# Minibinder variants against the RimO N-terminal domain

The target was the MTTase N-terminal domain of ribosomal protein uS12 methylthiotransferase RimO from Zymomonas mobilis subsp. mobilis.

Target sequence: PKIGMVSLGCPKALVDSERILTKLRSEGYNLSSQYDEADVVLVNTCGFIDSAKEESLDAIGEAMAENGRVIVTGCLGNEANRIRERFPDILAITGAQQYEEVVSAVHDAAP

Starting binder sequence: PNELYMRVYGRAFRALETAEQLIAAVLRSARALRIFLPAPVEEPILGVDIVPDPDREHSYRIRITTPRLIFRAELNGSVIDLEVRDN

Predicted complex (target, then binder):
Amino acid sequence: PKIGMVSLGCPKALVDSERILTKLRSEGYNLSSQYDEADVVLVNTCGFIDSAKEESLDAIGEAMAENGRVIVTGCLGNEANRIRERFPDILAITGAQQYEEVVSAVHDAAP
Amino acid sequence: PNELYMRVYGRAFRALETAEQLIAAVLRSARALRIFLPAPVEEPILGVDIVPDPDREHSYRIRITTPRLIFRAELNGSVIDLEVRDN
């Protein structure tokens, strides 16, 4: 199965993305070449400041529009109720540093 | 042989103006993708091609070539669409 990867570009989000991708690679997943070809799109969010929260919501919205099968993780995932209200069809929402939960959600969405 | 794709969001990308800034942003954003490729983390840059989009502000096509990797990036305002593959 193929995963689409979206990350916020702040240094902490990029480090978290590296850790997530490391775990996914160890489980045998690969990255897709395009969003619309991915079995699921993973959006790693940031929530340290308000502007990063808005960028994260924008990234989630674009992934929902381009693919529709989206898993959210990262700092904004700690506000799961808010995300679910705006995007009720999100497949799973995990919080920061919940790497095992991210892998489990990906496995469930793209067995 | 595989192409790896990632999209990175950052409003700070709109402030990038110099080749050094653009190269750094691409390489920093691509770091996570290198885990999927069997390549050294630190390689010399063999070539850089940066082409601004004449119709869009803050928009560039960027190609960075190293001995083992080719980084291709399309920066569109606040978004980098990034591909990395074997050279």
């Amino acid at each position: 199965p193929k995963i689409g990867m979206v990350s916020l570009g702040c240094p902490k989000a990029l480090v978290d993305s590296e850790r997530i991708l490391t775990k996914l690679r160890s489980e045998g997943y690969n990255l897709s070449s395009q969003y619309d070809e991915a079995d699921v799109v993973l959006v790693n969010t940031c929530g340290f400041i308000d502007s990063a929260k808005e960028e994260s919501l924008d990234a989630i919205g674009e992934a929902m529009a381009e693919n529709g099968r989206v898993i959210v993780t990262g700092c904004l995932g700690n506000e799961a109720n808010r995300i679910r209200e705006r995007f009720p069809d999100i497949l799973a929402i995990t919080g920061a540093q919940q790497y095992e939960e991210v892998v489990s959600a990906v496995h469930d969405a793209a067995p | 042989p595989n192409e790896l794709y990632m999209r990175v969001y950052g409003r700070a990308f709109r402030a990038l103006e110099t080749a050094e800034q653009l190269i750094a942003a691409v390489l920093r954003s691509a770091r996570a993708l290198r885990i999927f490729l069997p390549a050294p983390v630190e390689e010399p840059i063999l070539g850089v091609d940066i082409v601004p989009d004449p119709d869009r502000e803050h928009s560039y096509r960027i190609r960075i070539t190293t001995p083992r990797l080719i980084f291709r990036a399309e920066l569109n305002g606040s978004v980098i669409d990034l591909e990395v593959r074997d050279n």

All structures and binding effects described here were predicted by computer, and none was measured.

## Helix 2 and the strand pairing

Step 1 introduced I35->N and F36->E into helix 2 of the starting design, the first template. Binder I35 had rested on target E18, T22 and R25, and binder F36 on target L21, R25 and L31. Against the target, the variant was predicted to perform far worse than the template. No reliable complex emerged, probably because polar side chains were poor covers for this partly hydrophobic surface.

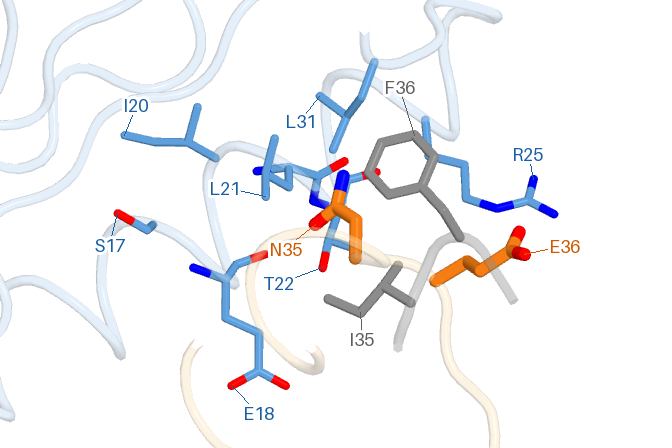
I35->N and F36->E overlaid on the template's pose near target E18, L21, R25 and L31, with old side chains gray, new ones orange and target residues blue. Throughout, dashed lines are the polar contacts of just the one model drawn; the discussion ignores those that don't recur across predictions.

Step 2 combined L33->A with I35->T. Binder L33 had only grazed target L31, while binder I35 lay along the target helix bearing T22 and R25. The variant was expected to bind much less tightly than the template. Its placement was uncertain. Both mutations removed hydrophobic bulk, which may have supported helix 2 as well as the interface.

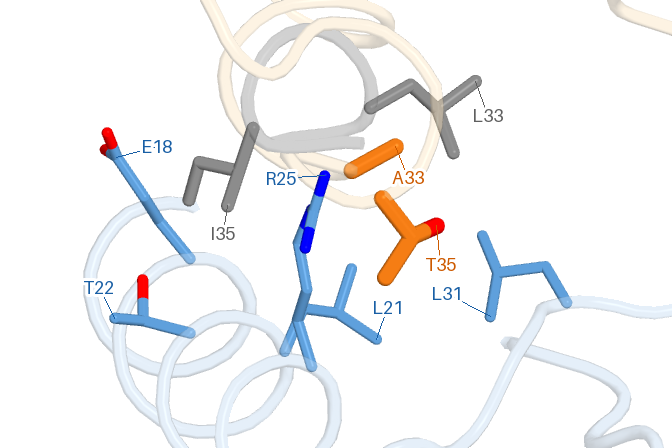
L33->A and I35->T overlaid on the template's pose beside target E18, T22, R25 and L31.

Step 3 made Y9->N and L33->K. Besides the light contact of binder L33, this involved strand 1, where binder Y9 had touched target V6, L8 and A59, hydrogen-bonded to E62 and paired with the backbone of S7 and G9. Relative to the template, predicted binding deteriorated sharply. No dependable pose was available to distinguish loss of the ring from the new charge in helix 2.

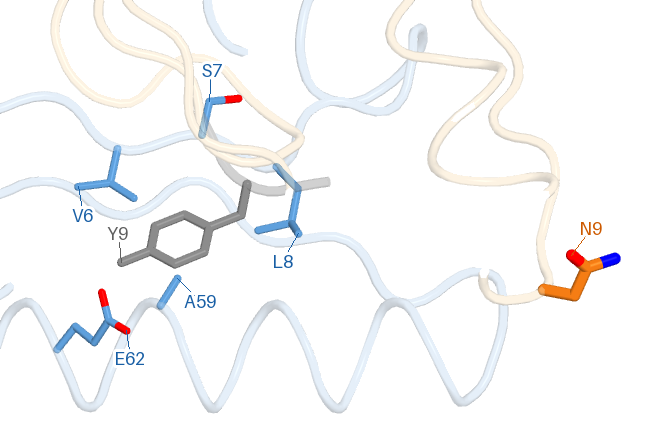
Y9->N superimposed on the template's pose among target V6, L8, A59 and E62.

Step 4 tried R7->H and F36->D. Binder R7 had paired with the backbone of target M5 and S7, leaned on Y35 and formed salt bridges with E62 and E66. Binder F36 had covered target L21 and L31. The computed effect on binding, judged against the template, was a large reduction. The variant found no convincing position, plausibly because histidine lacked arginine's reach and steady charge, while aspartate suited the leucines poorly.

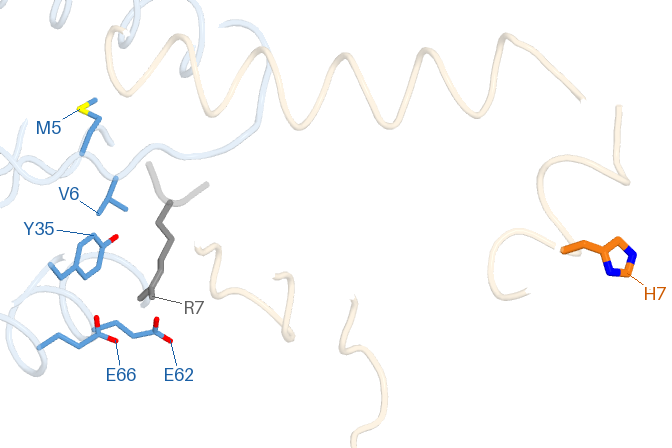
R7->H superimposed on the template's pose near target Y35, E62 and E66.

## The loops flanking strand 1

Step 5 brought in E3->L, in the loop before strand 1, and E83->F, in strand 5. Neither glutamate had made a lasting target contact. The pair likely made the design a far tighter binder, according to the prediction, and it became the template. Binder L3 settled against target S33, which binder F83 just brushed. Elsewhere, binder Y5 reached target Q34, and binder R11 and R34 gained salt bridges to target E54 and E18, respectively. Added packing and less negative charge near an acidic target may both have helped, but neither mutation was tested alone.

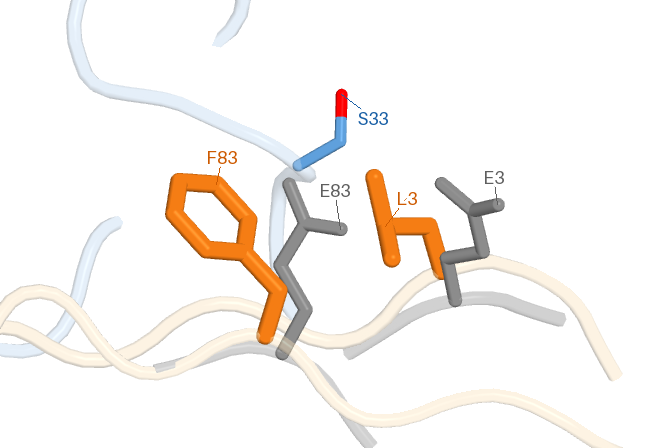
E3->L and E83->F shown with target S33.

Step 6 paired G10->N with R34->K. Binder G10, just after strand 1, had skimmed target E55, and binder R34 had formed a salt bridge with target E18. The upshot was that the variant was predicted to bind worse than the template. Binder N10 touched target G9 and hydrogen-bonded to its backbone, while binder K34 met target E18 without a salt bridge. The new bond perhaps failed to offset a poorer interaction with E18 or the loss of glycine's flexibility.

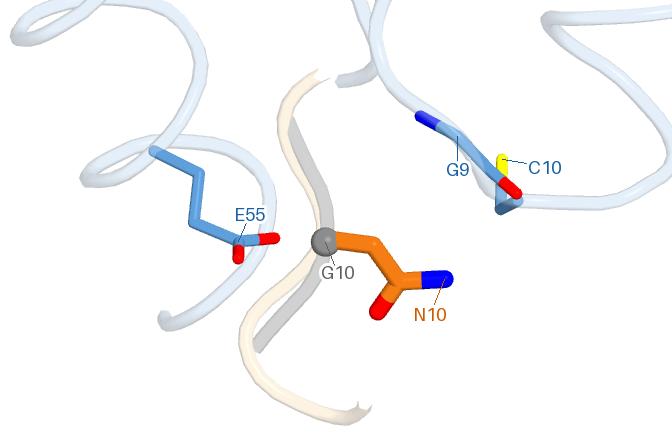
G10->N beside target G9, C10 and E55.

Step 7 made L4->T and G10->Y. Binder L4 had lain against target L31, and binder G10 close to target E55. Against the target, the modelled variant performed far worse than the template. It could not be placed with confidence. Threonine may have weakened the leucine contact, and the loop may have needed glycine's small size or backbone freedom.

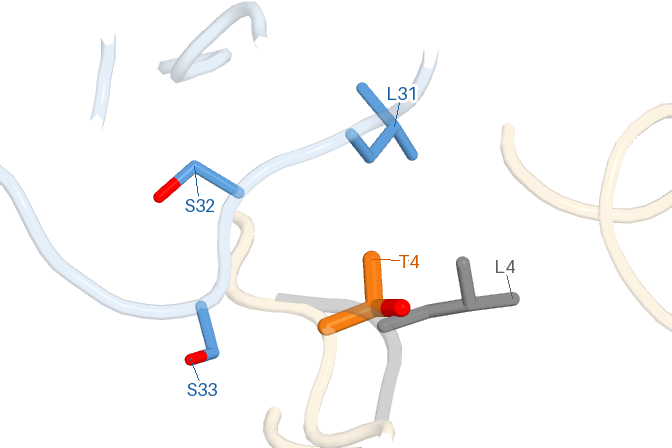
L4->T next to target L31, S32 and S33.

## The target helix around E18 and the central strand

Step 8 introduced A32->M and I35->K. Binder A32 had contacted target E18, and binder I35 target T22 and R25. The variant was expected to bind less tightly than the template. Binder M32 spread across target S7, L14, S17 and E18, and binder K35 kept isoleucine's partners, but the links from binder Y5 to target Q34 and binder R11 to target E54 disappeared. Methionine's bulk may have shifted the binder, or lysine may have been repelled by target R25.

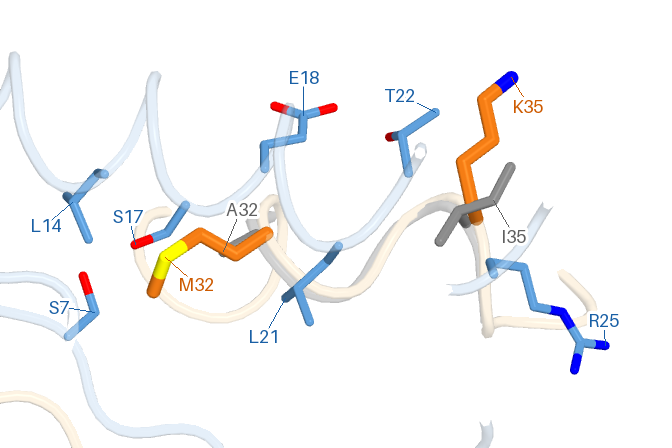
A32->M and I35->K among target L14, S17, E18, T22 and R25.

Step 9 tried Y9->S and R34->H. The side chain of binder Y9 had met target V6, A59 and E62, and binder R34 had paired with target E18. Relative to the template, predicted binding persisted essentially unchanged, and the mutations were not kept. Binder S9 retained only the backbone bonds to target S7 and G9, while binder H34 hydrogen-bonded to target E18. This suggested that backbone pairing mattered more than the ring, and that step 3 had reflected L33->K or something particular to asparagine.

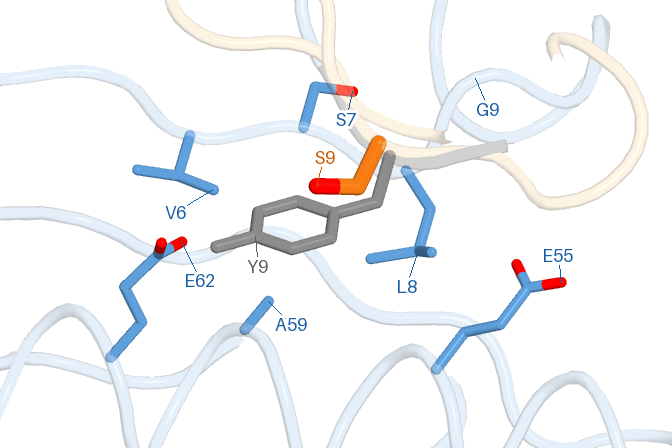
Y9->S with target V6, S7, G9, A59 and E62.

Step 10 combined R7->H with V8->S. Binder R7 had bridged to target E62 and E66, while binder V8 sat loosely by target S7, L8, G9 and L14. The predicted effect on binding, judged against the template, was a steep reduction. As in step 4, a variant carrying R7->H had no trustworthy pose. That pointed to the lost salt bridges, although a second mutation was present each time.

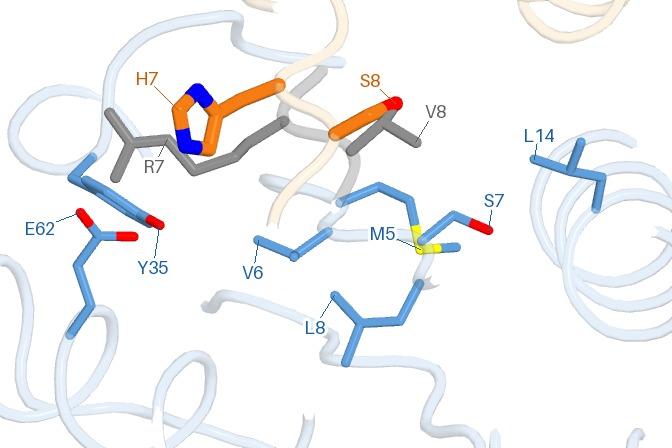
R7->H and V8->S near target M5, S7, L14, Y35 and E62.

Step 11 made Y5->H and V8->S. Binder Y5 had rested on target S33 and Q34, and binder V8 had made only glancing contacts. By prediction, the pair likely made a much looser binder than the template. Binder H5 touched target S33 and Y35, and binder S8 remained marginal. These modest changes did not explain so large a loss, though valine's preference for strand geometry may have mattered.

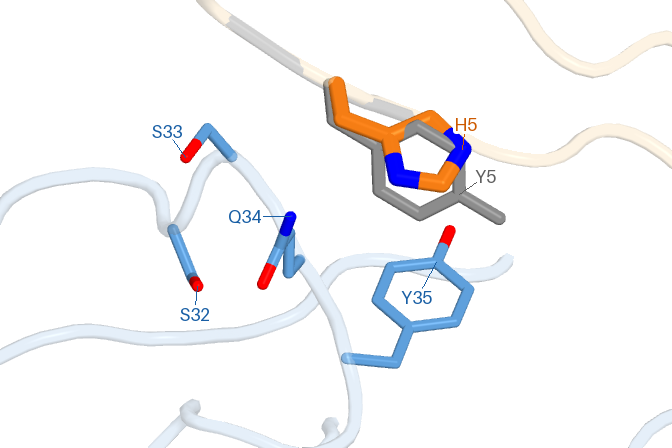
Y5->H alongside target S33, Q34 and Y35.

Step 12 introduced V8->I and R28->F. Binder R28 had leaned on target L14, which binder V8 scarcely reached. In short, the variant was predicted to bind about as well as the template, which stayed in place. Both new side chains contacted target L14, and binder F28 also met target P11, while binder R11 lost its salt bridge to target E54. Isoleucine probably preserved valine's branched, hydrophobic character, but the extra packing brought no net gain.

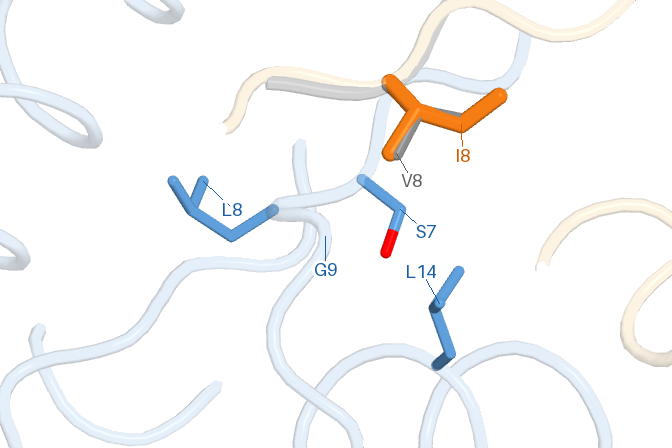
V8->I beside target S7, L8, G9 and L14.

## The target surfaces around E55 and S33

Step 13 paired L4->Y with R11->L. Binder L4 had touched target L31. Binder R11, in helix 1, had a salt bridge to target E54, plus packing and a backbone hydrogen bond with E55. Against the target, the variant was computed to perform far worse than the template. No credible arrangement emerged. Tyrosine may have crowded the strand, and leucine offered no charge to an acidic patch.

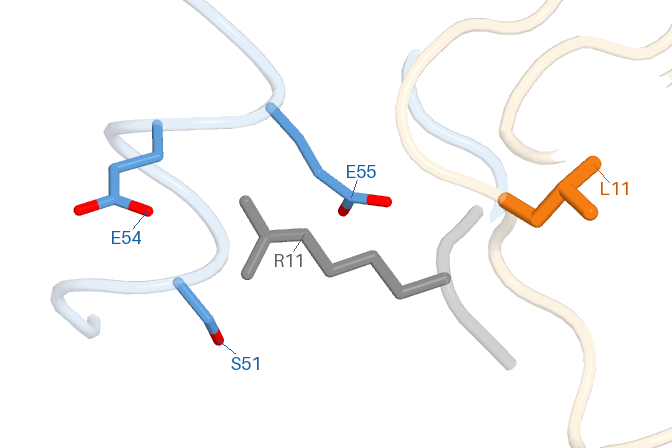
R11->L overlaid on the template's pose near target S51, E54 and E55.

Step 14 tried Y5->N and R7->W. Binder Y5 had covered target S33 and Q34, and binder R7 had engaged target Y35, E62 and E66. The variant was expected to bind far less tightly than the template. Its pose remained unresolved. Tryptophan could not replace the salt bridges, and asparagine presumably covered less of the target loop.

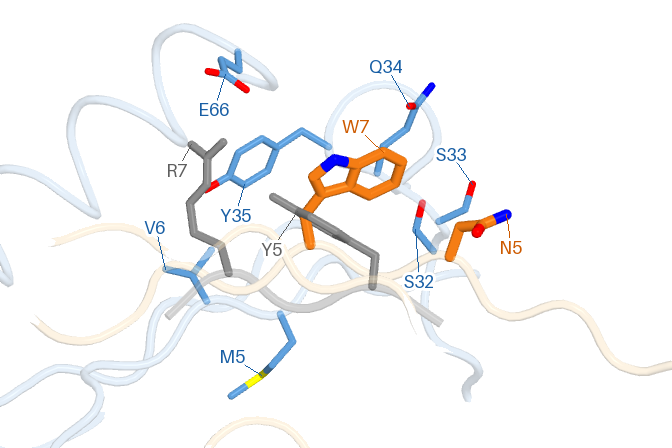
Y5->N and R7->W overlaid on the template's pose by target S33, Q34, Y35 and E66.

Step 15 made Y5->R and I35->P. Binder Y5 had sat against target S33 and Q34, and binder I35 against target T22 and R25. In the prediction, the pair likely made a tighter binder, and it became the template. Binder R5 contacted target S33 and Y35 and hydrogen-bonded to the S33 backbone, while binder P35 nestled against target E18, L21 and T22. Binder R7 gained a backbone hydrogen bond with target Y35, and binder F36 reached target Y29. A closer fit at both sites apparently outweighed losing the salt bridge from binder R11 to target E54, though the credit could not be divided.

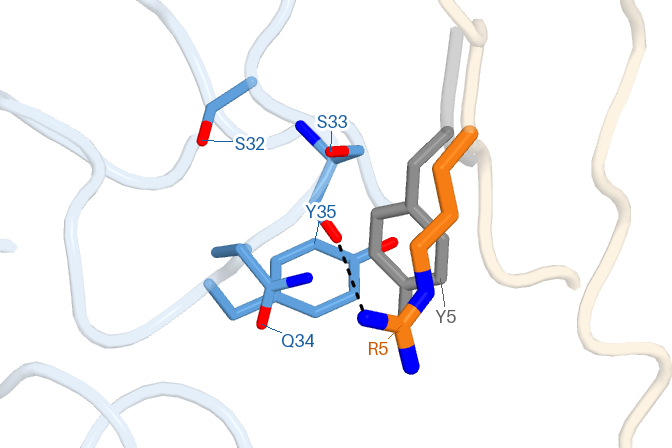
Y5->R with target S32, S33, Q34 and Y35.

## Strand 1 and its neighbouring helices

Step 16 combined V8->H with the reversal P35->I. Binder V8 had lightly touched the target's S7 to G9 stretch and L14, and binder P35 had met target E18, L21 and T22. The modelled effect on binding, judged against the template, was a large reduction. Binder I35 contacted target E18 and R25, binder F36 lost target Y29, and binder H8 added little. Since earlier templates had carried isoleucine, the loss of valine probably contributed too.

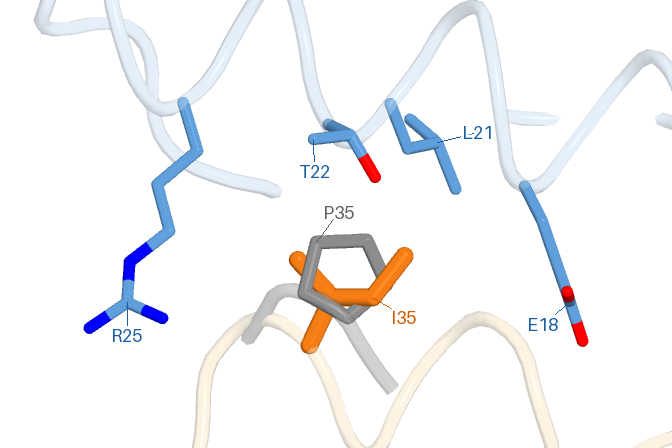
P35->I among target E18, L21, T22 and R25.

Step 17 introduced R5->F and R11->P. Binder R5 had hydrogen-bonded to target S33, and binder R11 to target E55. The pair likely made a looser binder than the template, going by the prediction. Binder F5 still touched target S33 and Y35, and binder P11 met target S51 and E55. Both hydrogen bonds and both positive charges were gone, and a new bond from binder S78 to target E55 seemingly did not compensate.

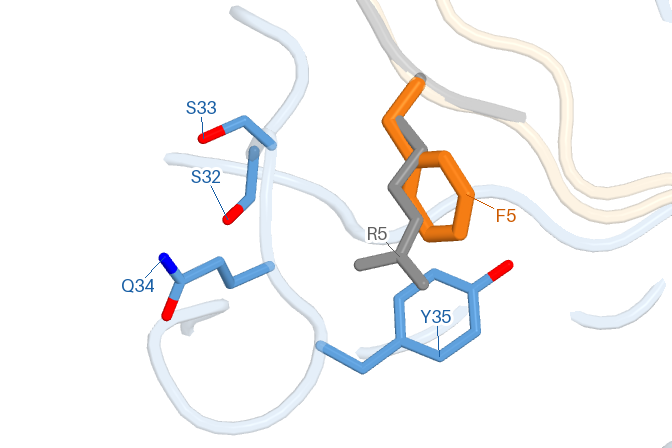
R5->F next to target S33, Q34 and Y35.

Step 18 tried R7->K and R34->D. Binder R7 had formed salt bridges with target E62 and E66, and binder R34 with target E18. Put simply, the variant was predicted to bind worse than the template. Binder K7 kept the backbone bonds and the bridge to target E66 but lost E62, while binder D34 placed a negative charge beside target E18. Either change could have accounted for the decline.

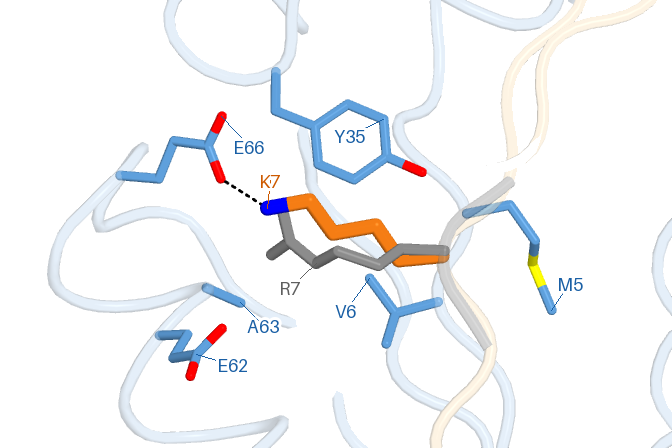
R7->K near target Y35, E62 and E66.

## The whole interface

The best design overall came from step 15 and carried E3->L, Y5->R, I35->P and E83->F. It had a confidently modelled interface and was predicted to bind far better than the start.

Final binder sequence: PNLLRMRVYGRAFRALETAEQLIAAVLRSARALRPFLPAPVEEPILGVDIVPDPDREHSYRIRITTPRLIFRAELNGSVIDLFVRDN

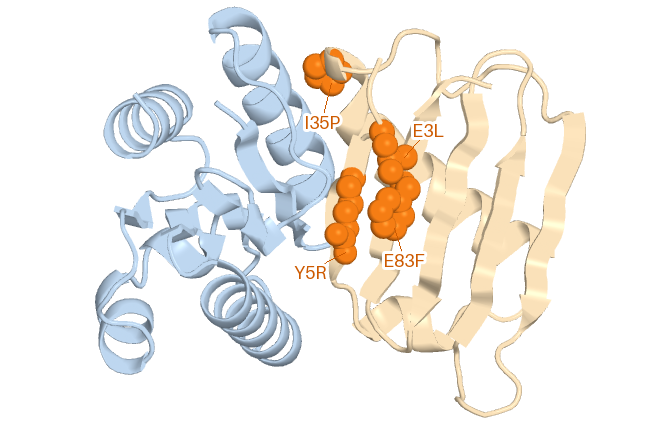
The final complex, with the target pale blue, the binder pale orange and side chains that differ from the start as orange spheres.

Because mutations came in pairs, preferences at single positions remained inferences. The predictions favored a binder strand paired through positions 7 and 9 with the backbone of target M5, S7 and G9. Arginine suited binder position 7, reaching target E62 and E66, and position 5, bonding to target S33. Around these, the preferred binder residues were leucine at 4, valine or isoleucine at 8, glycine at 10 and arginine at 11, while position 9 accepted tyrosine or serine. Hydrophobic residues were jointly favored over glutamates at 3 and 83.

In binder helix 2, the predictions favored a small residue at 32, leucine at 33, and arginine or histidine at 34 facing target E18. Proline at 35 and phenylalanine at 36 covered the patch around target L21. The changes to avoid were polar side chains at binder positions 8, 35 and 36, replacement of binder R7, and negative charge beside the target's glutamates.